User: The target is DNA polymerase III subunit chi from Idiomarina, possibly just one domain of it: MPSATFFLVQTTDEDEKNNLICDKIADLFRQYRKLLVVCEDQQQAELFDELLWQRPADGFIPHALVGEALPNGAPVTLSWRQSEQQPRTGMALFNLASQVPEIAQRSQHIFDLVPAPEDEKAVARERYKHYRARGCQMRTEPLTAKHN
The starting binder is an antibody Fv: VH: EVQLQESGPSLVKPSQTLSLTCSVTGDSVTRRISSWIRKFPGNKLEYMGYINIGGGTVYHPSLKSRISITRDTSKNQYYLQLNSVTTEDTATYYCASPRRGVWGAGTTVTVSS VL: DIVLTQSPATLSVTPGDSVSLSCRASQSVDLGLHWYQQKSHESPRLLIKYADMLMSGIPSRFSGSGSGTDFTLSINSVETEDFGMYFCQQALTPLITFGGGTKLEIK

Folding the sequences together gives this model.
């Protein structure tokens, strides 16, 4: 049975949010060893590509943009909604985009966000309904730093 | 296509300040960590430091008393300032985003009387 | 500071030979080891990330292996365009460090 977990974003500070996302990427990498992060656009993917060199400060997260390395890409692969590169299957999925990516149909472990702004929450509720309609076991928990 | 190009003096006298400019095209200095790296005559590479996408800086500890990395987002440029240079600072200087494999062509700076 | 020691300092070969270049770290860097090539009068070119992940556009005769402290760059059947300097780089810490390099030269 596939699962979908939503992390509740409890901050409106963009830098704090991005740091918490980096910490969660590290946690998910440690748990699943293969993680696909789908960003809204190429600029967001490139942002996290850079941020993961700095956060977590004492963690090693092997990561790359989709299509950057061969043959199989990095264990943490950063993609975006309209990428022409085909992401590898069999990875846990962390969706940062506003829409559910097509690869989610083949994902056993899906992770997503509930953003703090109310208008963005409405969009997240549509993603929640999408995963539930597909038969995913649903969970919700706060977005917190767990690395130490 | 992202391009980095160094510019500045090729000769600097001891005790003066070395100032270099990196001009960035095809990308924004606000979207990449922007680094300075130098290669000494013996082929040794040294990562001098960087300015991150938020404007924060990190410097190599051996240089922290003499180095400043800054940027001008409106010109899409970033800068190296290295104070109190000696002949040991003679090197080829690169601006780079090494984690993405993007480097400028390099500029050779000689520190000599 | 993480010190990377490359050996040999110089490797003289004939085109067609297969070669291995060594990089040893003073402490474990896990898989956080990259390989660069730098030819005369050119900027460094990233060949391999994370010990063994070949970058797009790099010929398949290049490969990498290792983890922890001991790493190898292999070139199967060296071509004339491969001569130049090779550097390893640790990517474990934000302030990266480089090895001293191996010069690959024609015999």
């Amino acid at each position: 049975m596939p699962s979908a977990t939503f992390f509740l974003v409890q901050t409106t500070d963009e830098d704090e949010k991005n740091n918490l996302i980096c910490d969660k990427i590290a946690d998910l990498f440690r748990q699943y060893r293969k993680l696909l992060v789908v960003c809204e656009d190429q600029q967001q993917a490139e942002l996290f590509d850079e941020l993961l060199w700095q956060r977590p400060a004492d963690g090693f997260i092997p990561h790359a943009l989709v299509g950057e390395a061969l043959p199989n890409g990095a264990p943490v692969t950063l993609s975006w909604r309209q990428s022409e590169q085909q992401p590898r299957t069999g990875m846990a999925l962390f969706n940062l985009a506003s829409q559910v990516p097509e690869i989610a149909q083949r994902s056993q472990h899906i992770f997503d966000l509930v953003p703090a702004p109310e208008d963005e929450k409405a969009v997240a509720r549509e993603r929640y309904k999408h995963y539930r309609a597909r038969g995913c076991q649903m969970r919700t928990e706060p977005l917190t730093a767990k690395h130490n | 296509e992202v391009q980095l190009q160094e510019s500045g003096p090729s000769l600097v006298k001891p005790s003066q300040t070395l100032s270099l400019t990196c001009s960035v095209t095809g990308d924004s200095v606000t979207r990449r960590i922007s680094s300075w790296i130098r290669k000494f005559p013996g082929n040794k590479l040294e990562y001098m430091g960087y300015i991150n996408i938020g404007g924060g800086t990190v410097y190599h500890p051996s240089l922290k008393s003499r180095i400043s990395i800054t940027r001008d987002t409106s010109k899409n440029q970033y800068y190296l300032q290295l104070n109190s240079v000696t002949t040991e600072d003679t090197a080829t200087y690169y601006c780079a985003s090494p984690r993405r494999g993007v480097w400028g062509a390099g500029t050779t700076v000689t520190v000599s009387s | 500071d993480i010190v990377l020691t490359q050996s040999p300092a110089t490797l003289s070969v004939t085109p067609g030979d297969s070669v291995s270049l060594s990089c040893r770290a003073s402490q474990s860097v896990d898989l956080g080891l990259h390989w660069y090539q730098q030819k005369s009068h050119e900027s460094p070119r990233l060949l391999i990330k994370y010990a063994d992940m070949l970058m797009s556009g790099i010929p398949s005769r290049f490969s990498g292996s290792g983890s922890g402290t001991d790493f190898t760059l292999s070139i199967n059947s060296v071509e004339t365009e491969d001569f130049g300097m090779y550097f390893c780089q640790q990517a474990l810490t934000p302030l990266i460090t480089f090895g001293g390099g191996t010069k690959l030269e024609i015999k």
Where does it sit?

Expert: It covers a helical stretch of the target from Q43 to Q54 and the loops and strand that follow. VH faces the acidic E46, D49 and E50. VL lies over F60, P62 and H63 and reaches the loop around E68. Both chains touch W53.

Binder residues carry VH or VL here, and unlabelled ones are the target's. Numbering is sequential along each chain, not by an antibody scheme. All structures and binding effects are model predictions, so experiments might show something different.

User: What does the first trial, VH N52D with VL L92Y/P94H, do?

Expert: It is predicted to strengthen binding and becomes the best design so far. In CDR-L3, VL P94 has no steady contact, whereas histidine hydrogen-bonds to the W53 backbone and rests against Q54 and A57. VL Y92 keeps leucine's contact with F60. VH D52 still touches Q54 but lacks asparagine's hydrogen bond, and VH R31 leaves Q43. The histidine is a plausible source of the gain, but no mutation is tested alone.

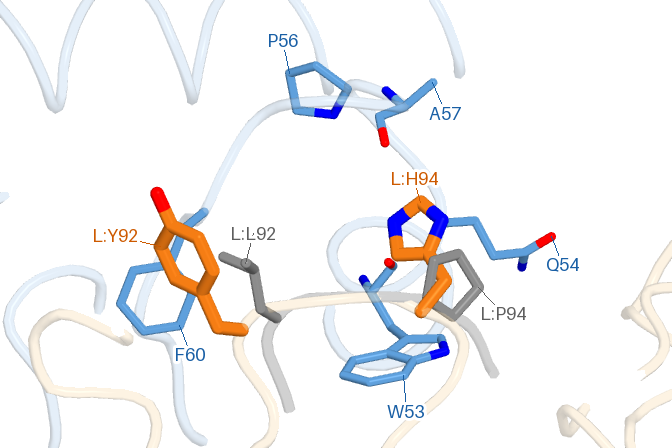
VL P94H and L92Y near W53, Q54, A57 and F60, with old side chains gray, new ones orange and target residues blue. Throughout, dashed lines are the polar contacts of just the one model drawn; some don't hold up in repeat predictions, and the text doesn't count them.

User: What about VL L31N/G32S/S56V on top of that?

Expert: Predicted affinity decreases, so these are dropped. In CDR-L1, VL L31 and VL G32 only graze F60; the asparagine brushes P62 instead, and the serine finds no steady partner. In CDR-L2, VL S56 hydrogen-bonds to the backbone of G67 and E68, while valine, which has no hydroxyl, only skims that loop. Losing those bonds may matter, though the CDR-L1 mutations could share the blame.

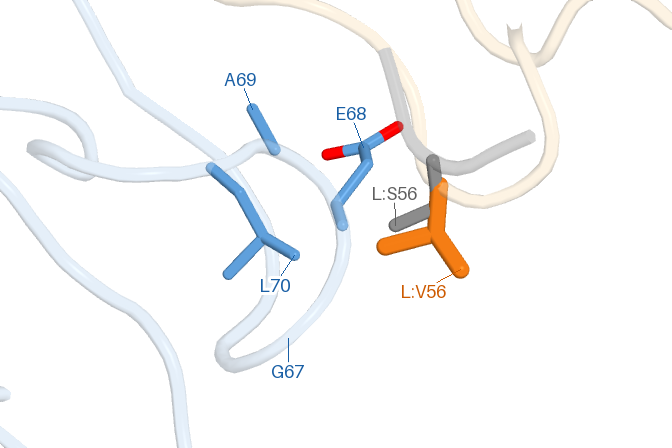
VL S56V beside G67, E68, A69 and L70.

User: And VL S56N alone?

Expert: Predicted affinity is about unchanged, and serine stays. Asparagine keeps a hydrogen bond to the G67 backbone, although the bonds to E68 go, as does the contact of VL M55 with E68. A small polar side chain that still bonds to this loop seems sufficient.

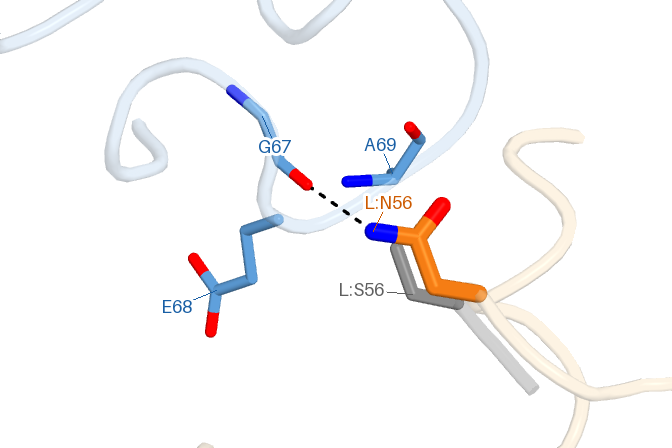
VL S56N beside G67, E68 and A69.

User: How does VL G32F fare?

Expert: It is predicted to destabilize the complex greatly and is discarded. Where glycine just grazes F60, the ring presses against P62 and H63. VL H94 gains F60, but VL D30 and VL Y50 lose it, and the salt bridge from VH R32 to E46 breaks. The bulk probably disturbs how the whole Fv sits.

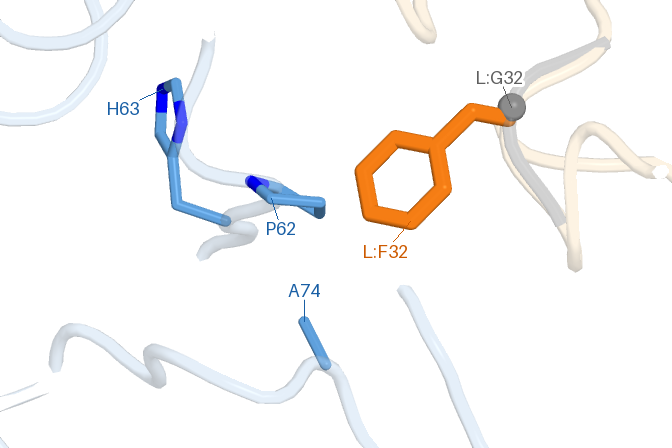
VL G32F near P62, H63 and A74, with the old binder laid onto the new pose.

User: What happens with VL A91V?

Expert: This is predicted to boost binding, so it joins the best design so far. Both alanine and valine at this CDR-L3 position touch W53, and the larger hydrophobic group probably fits the indole ring more snugly. Elsewhere, VH R31 returns to Q43 and hydrogen-bonds to its backbone.

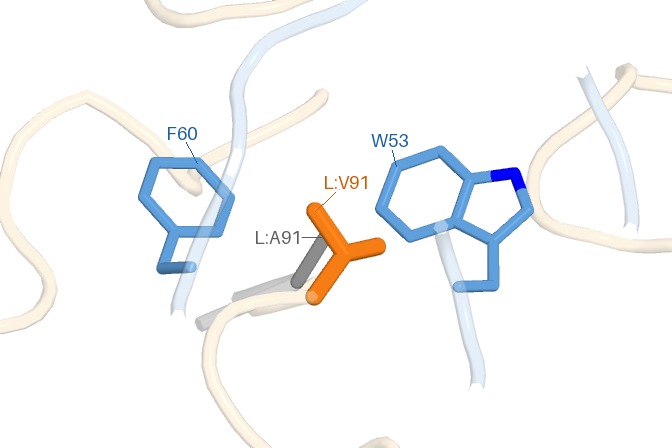
VL A91V with W53 and F60.

User: And VH R31S/I33N with VL K49H?

Expert: The combination is predicted to weaken binding sharply and is not kept. In CDR-H1, VH S31 gives up arginine's hold on Q43 and hardly reaches E50. VH N33 keeps the backbone hydrogen bond to E50 and adds another bond to it, but loses isoleucine's contact with Q54. In the framework, VL H49 lacks lysine's salt bridge to E68. VH I53 also leaves L51. Removing positive charges opposite an acidic surface is a likely cost, but the effects cannot be separated.

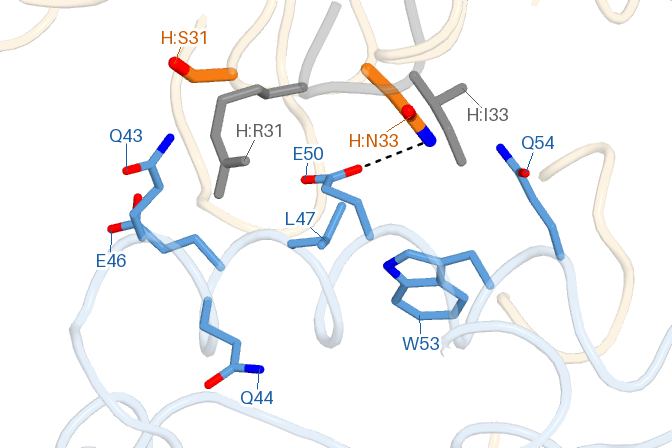
VH I33N and R31S near Q43, E46, E50, W53 and Q54.

User: What does VL Y50G do?

Expert: Predicted affinity decreases steeply, so tyrosine stays. This CDR-L2 residue lies against W53, F60, P62 and H63 and hydrogen-bonds to the H63 backbone. Glycine keeps only a faint touch on F60. Neighbours pick up contacts, including VL K49 with W53 and VL V91 with F60, but these apparently cannot replace the ring. VH R31 and VH I33 also lose hydrogen bonds.

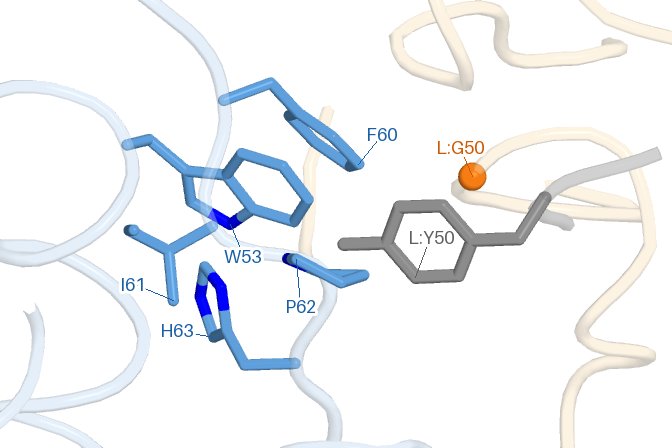
VL Y50G among W53, F60, I61, P62 and H63.

User: How about VH R99D?

Expert: Predicted binding hardly changes, and arginine is retained. At this stage the CDR-H3 arginine simply leans on W53. Aspartate does too, while bringing negative charge close to D49 and E50. New contacts may offset that repulsion: VH R31 trades Q43 for a salt bridge to E46, VH I33 moves from Q54 to W53, and VH Y50 reaches F60.

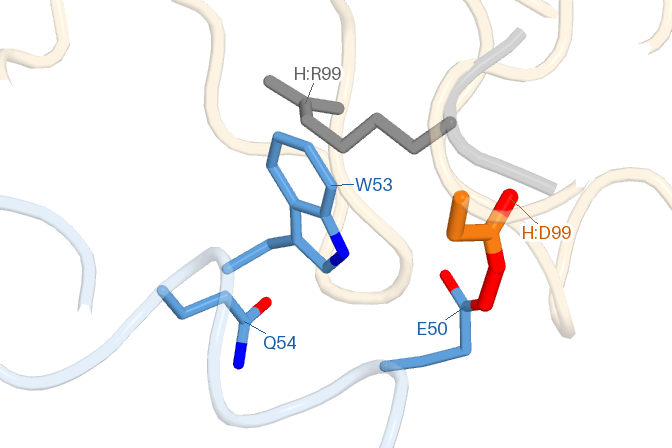
VH R99D near E50, W53 and Q54.

User: And VH R32K?

Expert: Predicted affinity stays about level, so the best design so far stands. Both side chains rest against E50, and lysine adds a salt bridge to E46 without a clear gain. Either long, positive residue seems to suit this part of CDR-H1.

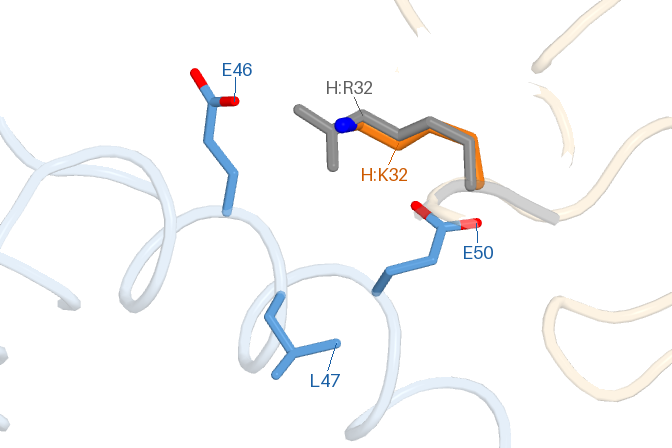
VH R32K with E46, L47 and E50.

User: What comes of VH P98L?

Expert: It is predicted to stabilize the complex greatly and is carried forward. Proline at this CDR-H3 position has no steady contact, whereas leucine sits against W53. VH I33 and VH Y50 also close in on W53, the tyrosine adding a hydrogen bond, while VL Y50 lets go of it and VH R31 loses its bond to Q43.

VH R99 leaves W53 too, and now forms a salt bridge with D49 and hydrogen bonds with D49 and H63. Leucine seems both to cover the tryptophan and to free the arginine for polar partners.

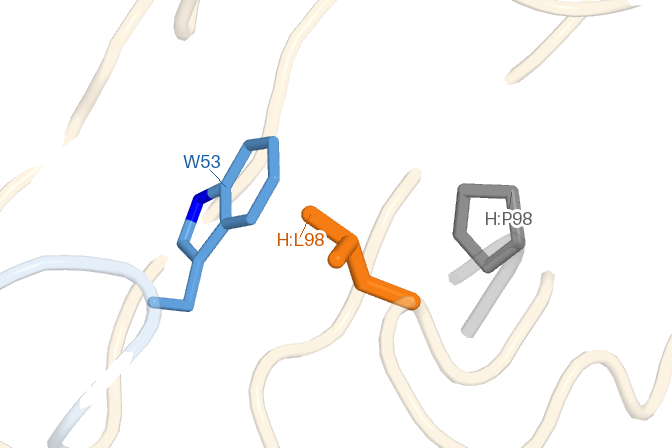
VH P98L beside W53.

User: What does VH R99E do in that design?

Expert: It is predicted to diminish binding severely and is dropped. Glutamate loses arginine's bonds to D49 and H63, and sits against W53 and the like-charged E50. The pose shifts: VL D30 gains a salt bridge to the target's R33, but VH R32 loses its bridge to E46 and VH I33 loses E50. Aspartate was tolerated here before VH P98L, which suggests that the charge matters once arginine is engaged with D49, although the two acids also differ in length.

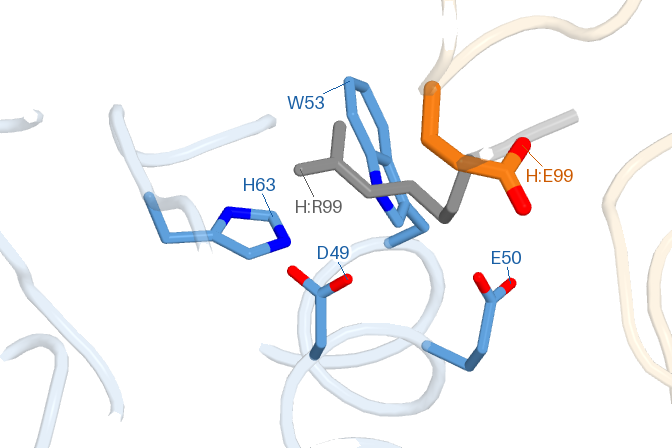
VH R99E with D49, E50, W53 and H63.

User: And VL V29E?

Expert: Predicted affinity decreases greatly, so valine stays. This CDR-L1 valine only brushes F60, and glutamate has no steady contact, which explains little. Farther away, VH Y50 loses W53 and VH R99 loses its bond to the D49 backbone, though VL Y50 gains one to H63. Valine may support the loop's shape, but that is an inference.

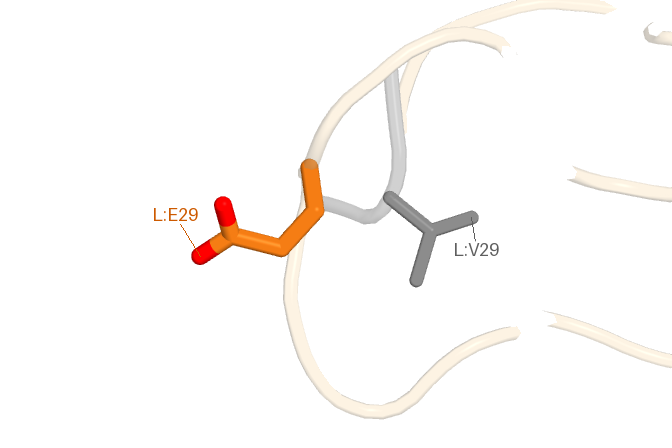
VL V29E, with the old binder laid onto the new pose and no target residue close enough to draw.

User: What about VH R99S with VL D30E/Y92F?

Expert: This set is predicted to weaken binding and is left out. VH S99 hydrogen-bonds to E50 and touches W53, but lacks arginine's links to D49 and H63. VL E30 leaves F60 and just reaches the target's R33, while VL F92 swaps tyrosine's packing against F60 for a backbone hydrogen bond to it. VH Y50 again loses W53. The missing arginine may contribute, but this trial does not isolate it.

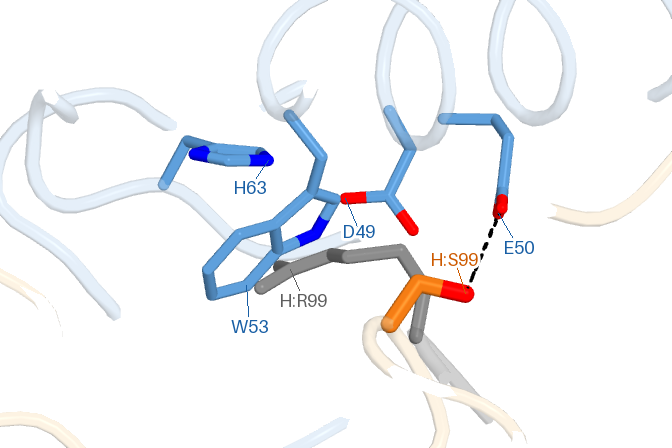
VH R99S with D49, E50, W53 and H63.

User: How does VL Y50M fare?

Expert: It is predicted to diminish binding, and tyrosine remains. Methionine keeps the contact with F60 but not those with P62 and H63. VL L31 picks up P62 and VH D52 bonds to Q54, yet VH Y50 loses its hydrogen bond to W53 and VH R99 loosens from D49. Together with the glycine result, this suggests that a broad ring spans the patch best.

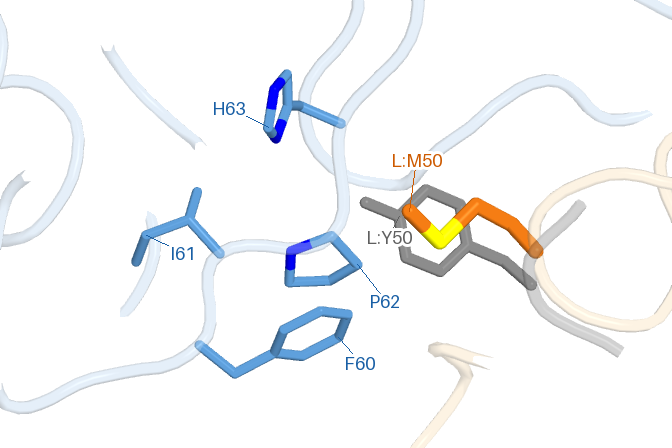
VL Y50M with F60, I61, P62 and H63.

User: Which design is best overall?

Expert: The one with VH N52D/P98L and VL A91V/L92Y/P94H. It is predicted to bind far more strongly than the start, and its interface is modelled with confidence: VH: EVQLQESGPSLVKPSQTLSLTCSVTGDSVTRRISSWIRKFPGNKLEYMGYIDIGGGTVYHPSLKSRISITRDTSKNQYYLQLNSVTTEDTATYYCASLRRGVWGAGTTVTVSS VL: DIVLTQSPATLSVTPGDSVSLSCRASQSVDLGLHWYQQKSHESPRLLIKYADMLMSGIPSRFSGSGSGTDFTLSINSVETEDFGMYFCQQVYTHLITFGGGTKLEIK

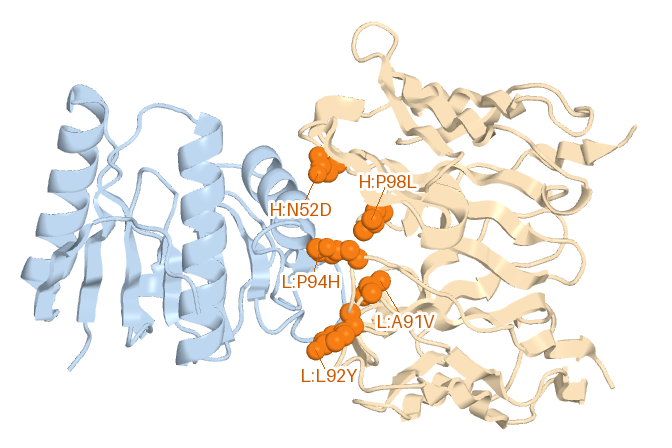
The whole final complex, with the target pale blue, the binder pale orange and side chains that differ from the start as orange spheres.

User: So what does this target want from a binder?

Expert: The predictions favor surrounding W53 with hydrophobic side chains, especially VH L98 and VL V91, supported by VH I33, VH Y50, VL H94 and VL I96. Opposite E46, D49 and E50 they favor long, positive residues: arginine or lysine at VH 32, and arginine at VH 99, alongside VH R100.

The F60, P62 and H63 patch is best served by tyrosine at VL 50, with VL Y92 also against F60. At the E68 loop, the best design keeps the VL K49 salt bridge, and serine or asparagine suits VL 56.

The predictions argue against bulk at VL 32, glutamate at VL 29, losing the ring at VL 50, and glutamate at VH 99 once leucine occupies VH 98.